# Two helices against HPr: reading an interface one replacement at a time

The target is the phosphocarrier protein HPr from bacteria, a small protein that relays phosphate during sugar uptake.

Target sequence: MRCVDLRIVNKLGLHARASSKFIQVARQFRCNIEIGVRDGELVDAKGILNLLTLAAGKGTVLTLRVNGEDEEDALEALKSIIADRFGEAE

The binder is a 65-residue miniprotein built around two helices.

Starting binder sequence: SLDEDLSEEQEERLQEAADIERELKRELRAYVRKNPDDAARRVVKQVIRQLEEFLRETFEEVEAQ

Predicted complex (target, then binder):
Amino acid sequence: MRCVDLRIVNKLGLHARASSKFIQVARQFRCNIEIGVRDGELVDAKGILNLLTLAAGKGTVLTLRVNGEDEEDALEALKSIIADRFGEAE
Amino acid sequence: SLDEDLSEEQEERLQEAADIERELKRELRAYVRKNPDDAARRVVKQVIRQLEEFLRETFEEVEAQ
């Protein structure tokens, strides 16, 4: 199991398109993936409703918890898309 | 014609948006059934607005290409 804090860096945050890209990546992995605002409750990160209700804007620190056979690959992939601003120019 | 000559990437993007719309609407219906209060209505309105914006942006991007 891995549990890390990651900062949202794209201008619009976890809006619908960014959340869609997050779940597209998250669903490629078999491990359990959970997400929440730091110090908050963690929710299933493979469901789009859960991501949209976080309302996480730029600068928000999220806790990401991955647990399963492919947890390291999932963690690296999710870190990468967040760092890449979900492919957004800003 | 844009509709008849969509690239593989454009078709995948439209299918992805349709899948997300279908899944989100299913999740919202279940959520409303479990949470019939006013606070849940605000969550639903927020999420529906986000879904509509996502769909509009997706269709506009496909049409512009």

Everything here, structures and binding effects alike, is computed by models, and none of it should be read as an experimental finding.

In the starting design's predicted pose, both helices lie against target residues from L12 to R27 and from G47 to A55. Helix 1 of the binder carries E23, which forms a salt bridge with the target's R27, and L24, which rests on I48, L49 and L52. Nearby, E27, L28 and Y31 gather around L49. E16 bonds to Q24, I20 meets S20, and R13 sits close to R17, a like charge. Helix 2 of the binder brings V47 to L49, Q50 to L52, and F54 to A16 and R17, while E61 forms a salt bridge with R17.

## Helix 2, from position 57 to position 50

Begin with E57Q. E57 lies on the binder's helix 2, where it makes only slight contact with the target's R17. The replacement removes a negative charge and keeps a similar size. Is predicted binding to the target preserved, improved or reduced following E57Q?

Improved, and by a large margin, so E57Q is carried forward as the working design. Q57 itself has no lasting contact with the target. Elsewhere, E23 now also rests on I48, and Q50 gains a hydrogen bond to the backbone of L52. The contacts do not show how a change at position 57 brings this about.

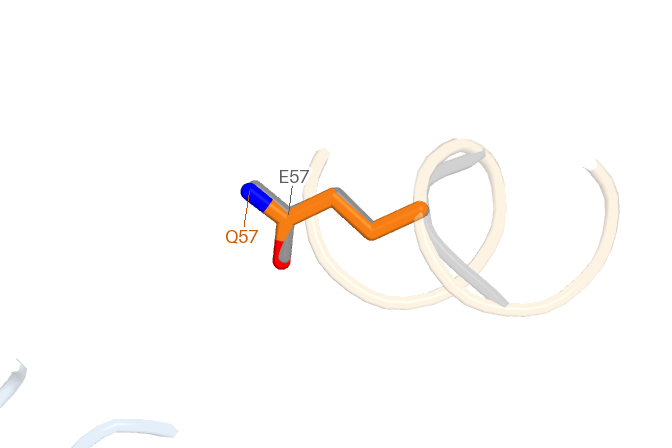
E57Q in close-up, with the old side chain in gray and the new one in orange; no target residue (blue) is close enough to be drawn. Here and below, any dashes link polar atoms that lie close in one sampled model; only those that persist from model to model count as bonds in the text.

Now take three replacements together: R13K + Y31R + Q50H. On helix 1, R13 lies along R17 despite the like charge, and Y31 covers L49. On helix 2, Q50 touches L52 and hydrogen-bonds to its backbone. Is this design predicted to bind the target worse than the working design?

Yes, far worse, and the working design stays. The model finds no dependable placement for the variant, so there are no new contacts to read. R13K keeps the positive charge, whereas Y31R and Q50H change the chemistry more sharply, but this design cannot divide the blame.

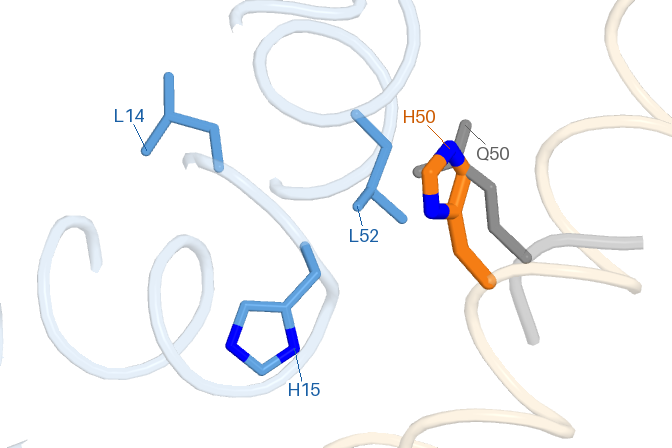
Q50H in close-up, with target residues L14, H15 and L52.

Next, Q50H is made alone. The glutamine's contact with L52, including the hydrogen bond to that residue's backbone, is again what is at stake. How would you characterise the predicted impact of Q50H on the bound state?

The bound state is strongly destabilised, and the replacement is not kept. Once more the predicted pose is too uncertain to interpret. Histidine is polar too, but its ring has a different shape from glutamine's side chain and probably does not stand in for it. This single change is enough to bring about a large predicted loss.

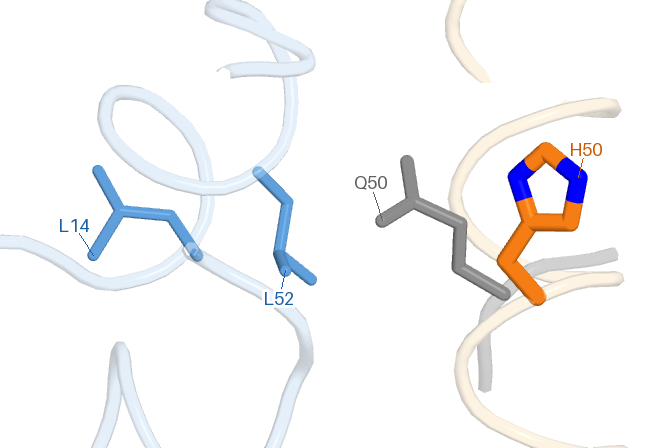
Q50H laid onto the earlier design's pose, with target residues L14 and L52.

## Helix 1 beside G47, I48 and L49

Consider R13K + E27T + Q46V. R13 lies along R17. E27, further along helix 1, rests on G47 and L49 and hydrogen-bonds to the backbone of I48 and L49. Q46, on helix 2, has no lasting contact. Is predicted binding preserved, improved or reduced following these replacements?

Reduced, by a large margin, and the working design is unchanged. No reliable pose emerges. The threonine at position 27 is shorter and uncharged, so it probably cannot reach the same backbone, though the three effects remain entangled.

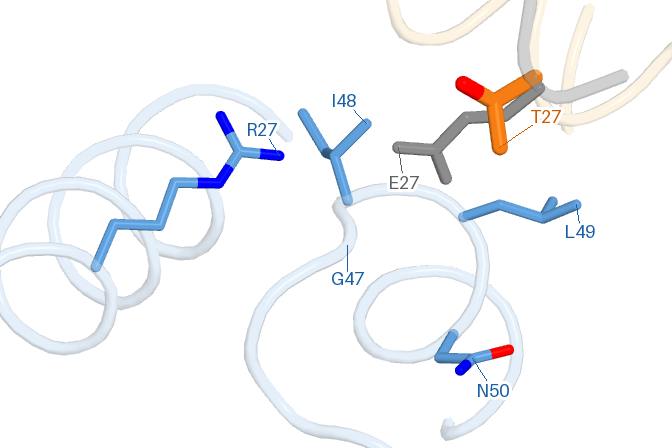
E27T laid onto the earlier design's pose, with target residues R27, G47, I48, L49 and N50.

Another group is E23D + Y31R + F54L. On helix 1, E23 pairs with the target's R27 and touches I48, while Y31 covers L49. On helix 2, F54 lies against A16 and R17. Is this design predicted to be worse at binding than the working design?

Yes, it is far worse, and none of the three is carried forward. The model cannot place the variant with confidence. Aspartate keeps the charge of E23 on a shorter side chain, and Y31R swaps an aromatic ring for a positive charge beside a leucine. Either could hurt, but the group does not say which does.

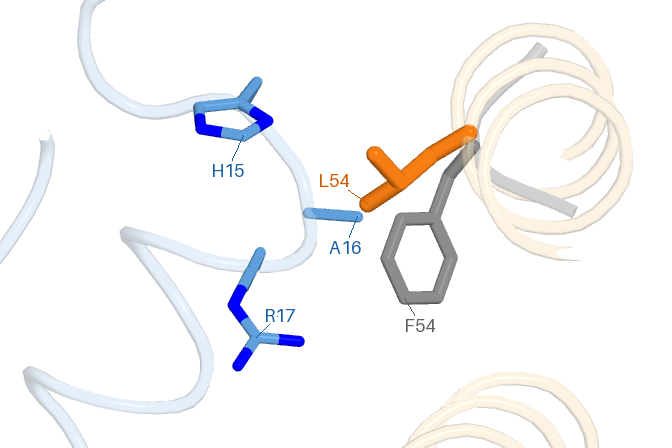
F54L laid onto the earlier design's pose, with target residues H15, A16 and R17.

Then comes E27R + Y31F + Q50M. E27 holds the backbone of I48 and L49, Y31 covers L49, and Q50 holds the backbone of L52. How would you characterise the predicted impact on the bound state?

The bound state is strongly destabilised, so the working design stands. No trustworthy contacts can be read from the variant. E27R reverses a charge close to the target's R27, and Q50M gives up a polar side chain that was hydrogen-bonding, so both are plausible contributors. Y31F is the milder change, since it keeps the ring.

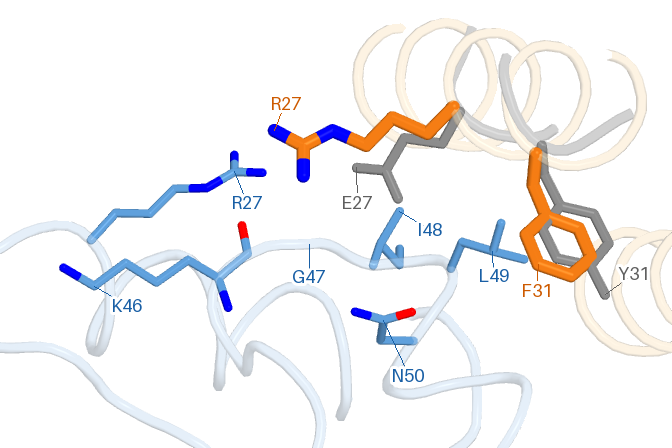
E27R and Y31F laid onto the earlier design's pose, with target residues R27, K46, G47, I48, L49 and N50.

## The loop, helix 2 and the R17 side

Here the replacements are D37G + E53Q + Q57R. D37 is in a loop of the binder, and E53 and Q57 are on helix 2. None of them has a lasting contact with the target. Is predicted binding preserved, improved or reduced?

Improved, plainly, and all three become part of the working design. G37 and Q53 still touch nothing, while R57 now rests on the target's L12. Arginine's longer side chain may explain that new contact, but the gain belongs to the group as a whole.

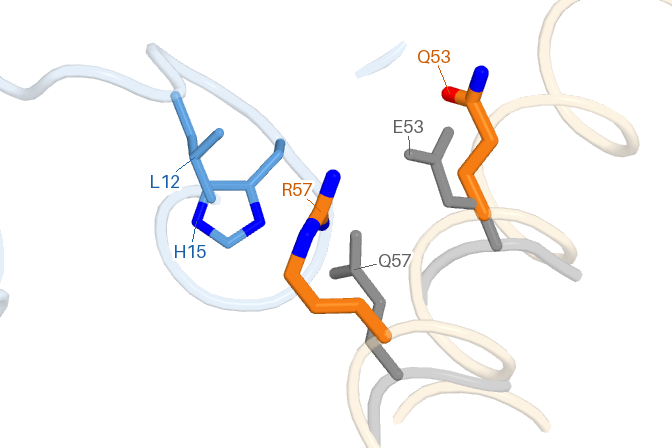
Q57R and E53Q in close-up, with target residues L12 and H15.

Three neighbours on helix 2 follow: Q46V + V47G + Q50H. In the working design, Q46 hydrogen-bonds to the backbone of L52 and T53, V47 rests on L49, and Q50 both touches L52 and bonds to its backbone. Is this design predicted to bind worse than the working design?

Yes, far worse, and the working design stays. This time the contacts can be read. V46 rests on T53 and H50 still touches L52, but the hydrogen bonds from both positions are gone. G47 keeps only a trace of contact with L49, as expected of a residue with almost no side chain. V43 picks up L49, while E23 loses I48. Q50H has already proved costly alone in an earlier background, but the shares of the other two are unknown.

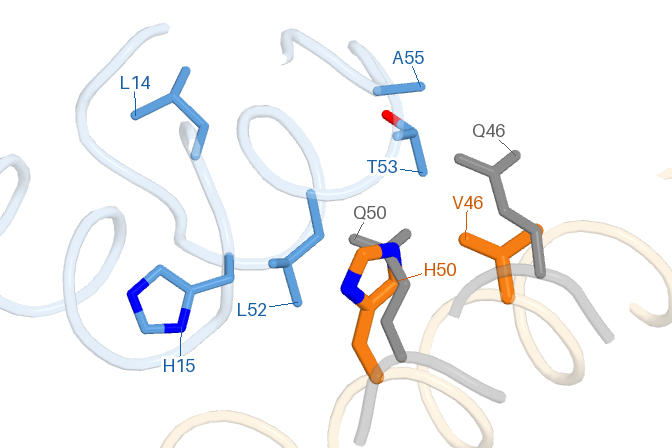
Q50H and Q46V in close-up, with target residues L14, H15, L52, T53 and A55.

On helix 1, take R13F + E16M + I20V. R13 lies along R17, E16 forms salt bridges with R17 and K21, and I20 rests on S20. How would you characterise the predicted impact on the bound state?

The bound state is strongly destabilised, and the replacements are dropped. The model offers no settled pose. Methionine is uncharged and cannot form E16's salt bridges with the two basic target residues, which is a likely part of the loss, though not one this group isolates.

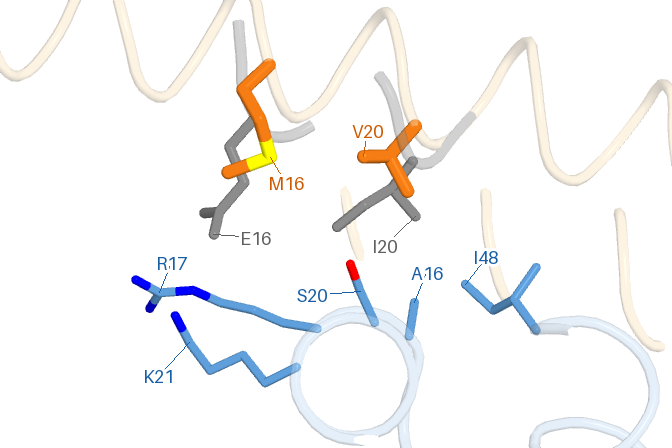
E16M and I20V laid onto the earlier design's pose, with target residues A16, R17, S20, K21 and I48.

## The aromatic positions, 31 and 54

Y31R now stands alone. Y31 sits towards the end of helix 1, with its ring against the target's L49. Is predicted binding preserved, improved or reduced following this replacement?

Reduced, by a large margin, so Y31 remains. The pose cannot be trusted in detail. A charged arginine is probably a poor substitute for an aromatic ring beside a nonpolar leucine.

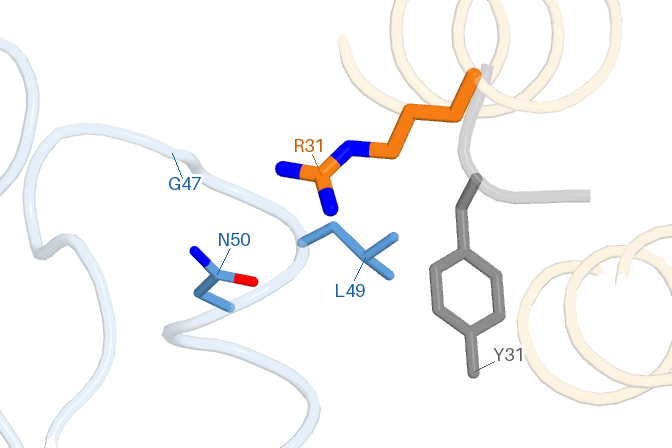
Y31R in close-up, with target residues G47, L49 and N50.

Consider R13K + Q50H + F54L. R13 lies along R17, Q50 holds L52 by contact and by a backbone hydrogen bond, and F54 rests on A16 and R17. Is this design predicted to be worse than the working design?

Yes, it is far worse, and nothing is carried forward. No dependable arrangement is predicted. Q50H is the natural suspect, given its large cost when made alone, but the contributions of R13K and F54L are not separated here.

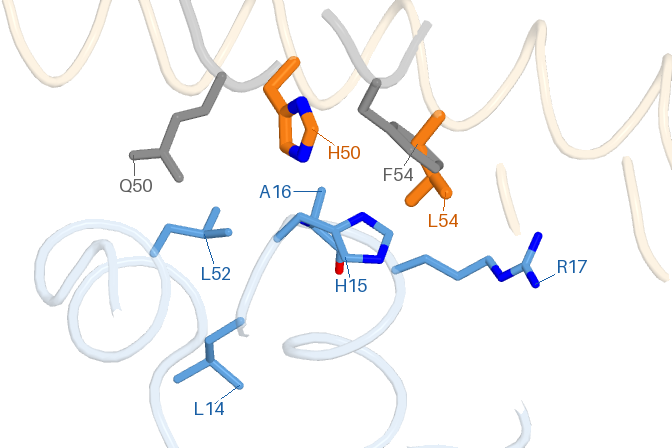
Q50H and F54L in close-up, with target residues L14, H15, A16, R17 and L52.

F54L can also be made by itself. F54, on helix 2, lies against A16 and R17, and leucine is nonpolar too but smaller and without a ring. How would you characterise the predicted impact on the bound state?

The bound state is essentially unaltered, and the working design keeps F54. L54 still rests on A16 and R17, which fits one nonpolar side chain standing in for another. Around it, I20 gains contact with R17 and T58 hydrogen-bonds to it, while E16 loses its packing against R17, and L28 and V47 lose L49.

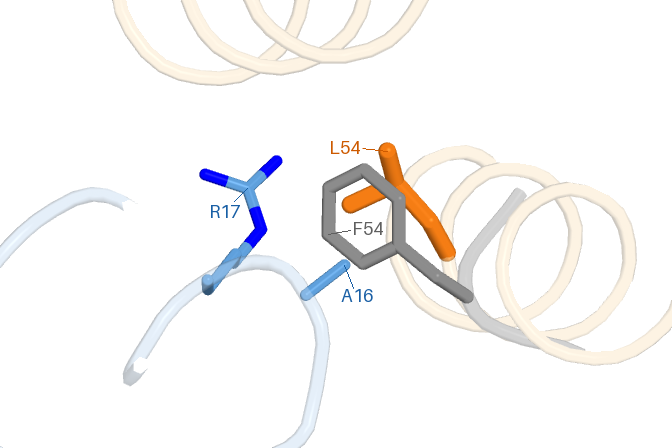
F54L in close-up, with target residues A16 and R17.

## Polar and charged positions on both helices

The next group is E23D + Q50F + R57L. E23 pairs with the target's R27 and touches I48, Q50 holds the backbone of L52, and R57 rests on L12. Is predicted binding preserved, improved or reduced?

Reduced, by a large margin, and the working design stays. The variant has no pose firm enough to describe. Phenylalanine's side chain cannot hydrogen-bond as glutamine's does, which may matter at position 50, but the shorter acid at 23 and the lost charge at 57 could also contribute.

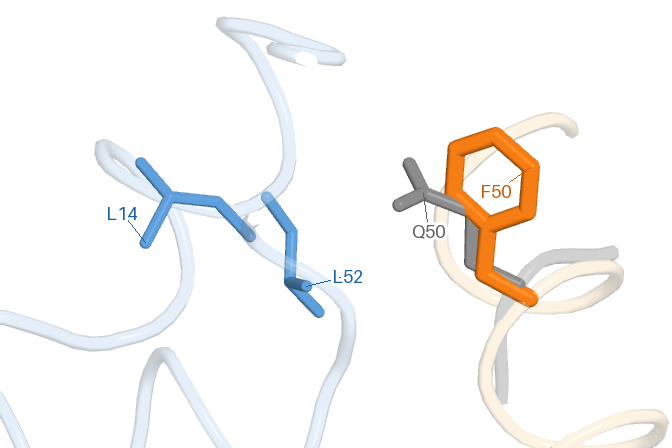
Q50F laid onto the earlier design's pose, with target residues L14 and L52.

Now try D3Y + Q46R + Q50K. D3, in a loop near the start of the binder, touches nothing on the target. Q46 hydrogen-bonds to the backbone of L52 and T53, and Q50 to that of L52. Is this design predicted to bind worse than the working design?

Yes, far worse, so all three are set aside. The predicted complex is again unreliable. Two neutral side chains become positively charged where the target offers mainly L52 and T53, and that may be unfavourable, though no single replacement can be blamed.

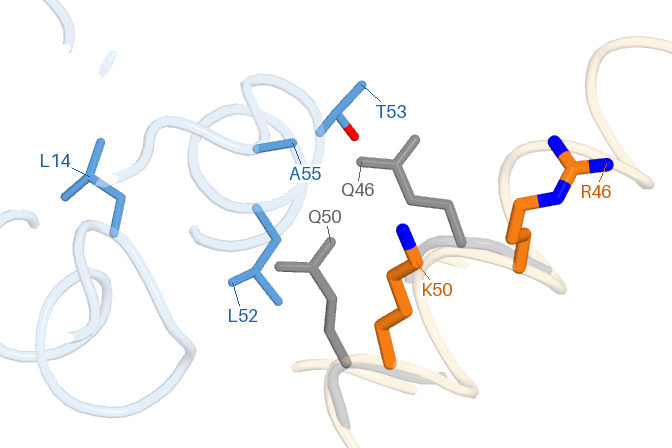
Q46R and Q50K laid onto the earlier design's pose, with target residues L14, L52, T53 and A55.

Three conservative replacements come together in R13K + L28I + V43I. R13 lies along R17 with a like charge, L28 rests on L49, and V43, on helix 2, only grazes L49 and T53. How would you characterise the predicted impact on the bound state?

The bound state is stabilised, plainly, and all three join the working design. K13 has no lasting contact and I28 only grazes L49, but I43 now rests on T53. I20 reaches A16, V47 reaches L52, and E61 pairs with R17, while Q46 loses its bond to the backbone of L52. Moving a like charge away from R17 may help, but the gain is shared among the three.

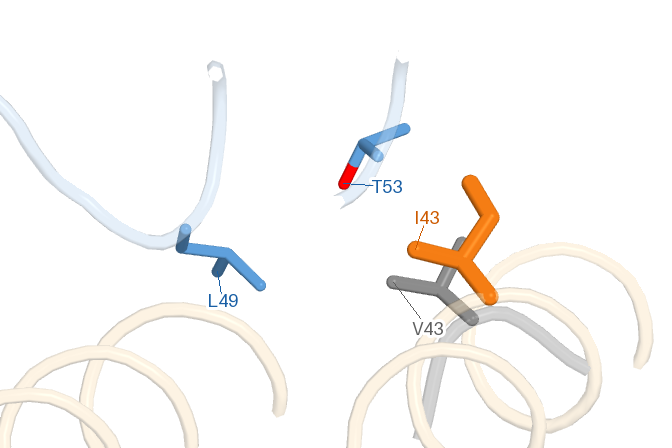
V43I in close-up, with target residues L49 and T53.

## Helix 2 along L49, L52 and T53, and up to R17

V47L enlarges a nonpolar side chain in the middle of helix 2, where V47 rests on L49 and L52. Is predicted binding preserved, improved or reduced following V47L?

Reduced, by a large margin, and V47 stays. L47 touches L49, L52 and also T53, yet on helix 1 I20 loses A16 and L24 loses I48 and L49. E16 does gain a salt bridge with K21. The larger side chain may crowd the space that the two helices share over the target.

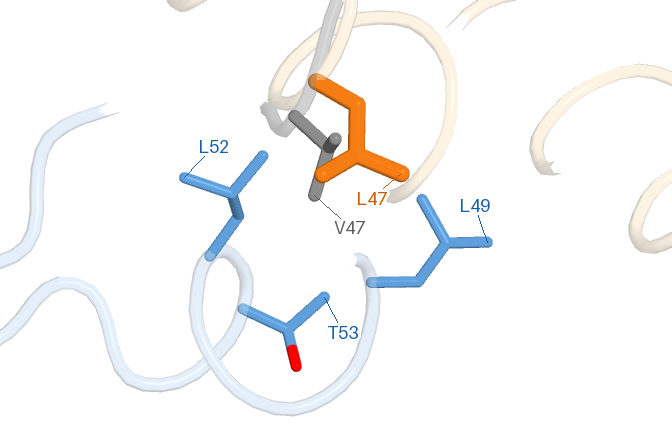
V47L in close-up, with target residues L49, L52 and T53.

Q50G takes away the side chain that touches L52 and hydrogen-bonds to its backbone. Is this design predicted to be worse than the working design?

Yes, it is far worse, and Q50 is retained. G50 has no lasting contact with the target, and the salt bridge between E61 and R17 disappears too. With no side chain to offer, glycine cannot replace the glutamine's bond, which probably accounts for much of the loss.

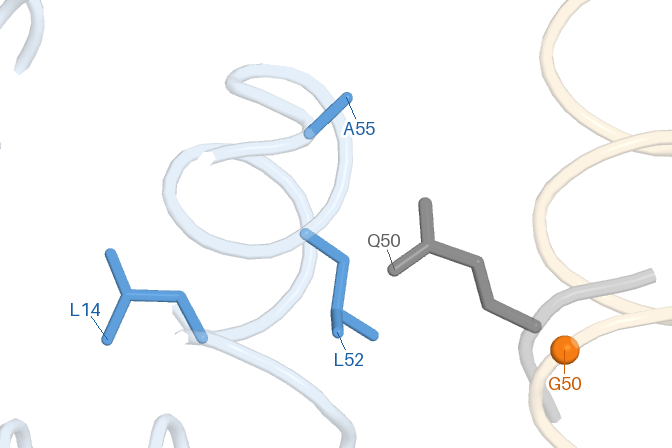
Q50G in close-up, with target residues L14, L52 and A55.

I43V restores the smaller valine at position 43, where I43 rests on T53. How would you characterise the predicted impact on the bound state?

The bound state is practically unaltered, and the working design keeps I43. V43 only grazes T53, and E61 loses its salt bridge with R17. The two side chains are close in size and equally nonpolar, which suits so small an effect. It also suggests that isoleucine at 43 contributed little to the earlier gain.

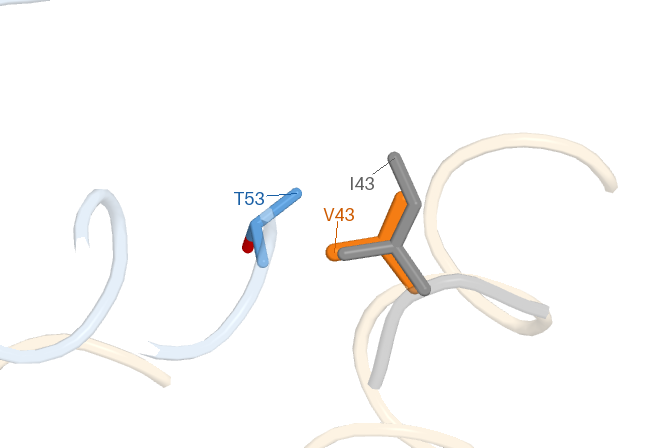
I43V in close-up, with target residue T53.

Finally, F54W puts a larger aromatic side chain where F54 meets A16 and R17. Is predicted binding preserved, improved or reduced?

Reduced, by a large margin, so F54 remains. W54 still rests on A16 and R17, but E61 no longer pairs with R17. That loss cannot be the whole story, because I43V shares it at almost no predicted cost. Tryptophan's extra bulk may be the problem.

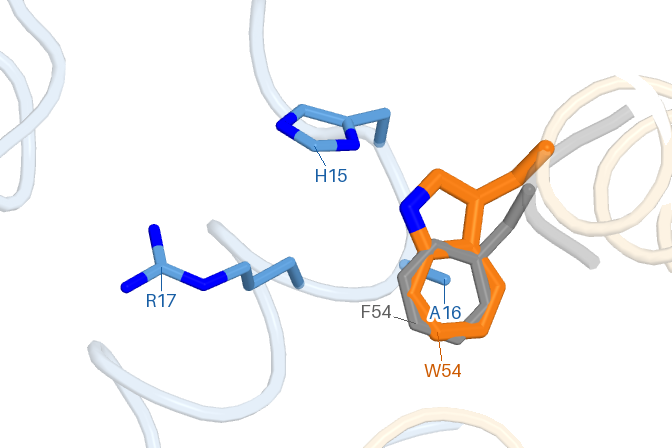
F54W in close-up, with target residues H15, A16 and R17.

The best design overall is therefore the one that differs from the start by R13K, L28I, D37G, V43I, E53Q and E57R. It is predicted to bind far better than the starting design.

Final binder sequence: SLDEDLSEEQEEKLQEAADIERELKREIRAYVRKNPGDAARRIVKQVIRQLEQFLRRTFEEVEAQ

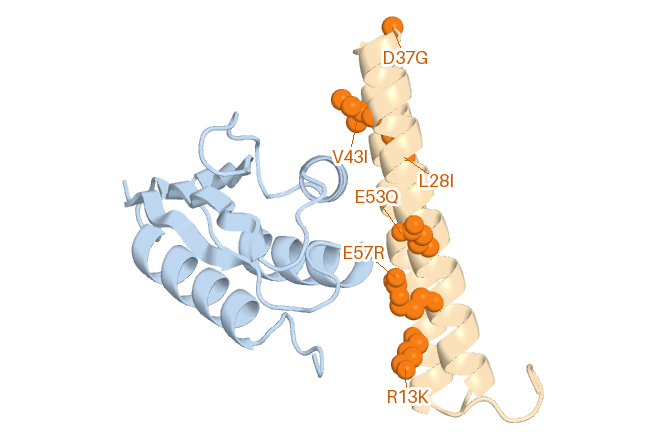
The whole final complex, with the target in pale blue, the binder in pale orange, and the side chains that differ from the start as orange spheres.

## What this target wants from a binder

The predictions favor a glutamine at position 50, bonded to the backbone of L52. Histidine and glycine each fail there alone, and methionine, phenylalanine and lysine appear only in designs that fare far worse. Beside L49, position 31 favors an aromatic ring over a positive charge; phenylalanine was tried only in company, so the value of tyrosine's hydroxyl is open. Position 47 favors valine, since leucine is costly alone and glycine appears in a losing group.

Against A16 and R17, position 54 accepts phenylalanine or leucine but not tryptophan. Position 43 takes valine or isoleucine almost equally.

The target's R17, K21 and R27 suit acidic partners, and the final design meets R17 and R27 with E16, E23, E27 and E61. Changes at 16, 23 and 27 all accompany large predicted losses, but always in groups, so keeping these glutamates is prudent rather than proven. Position 57 does better without its glutamate: glutamine helps alone, and arginine belongs to a group that improves further.

What to avoid, then, is extra bulk at 47 and 54, a positive charge at 31, and any trade of Q50 for a side chain that merely fills space. More contacts do not guarantee a better prediction, as V47L shows.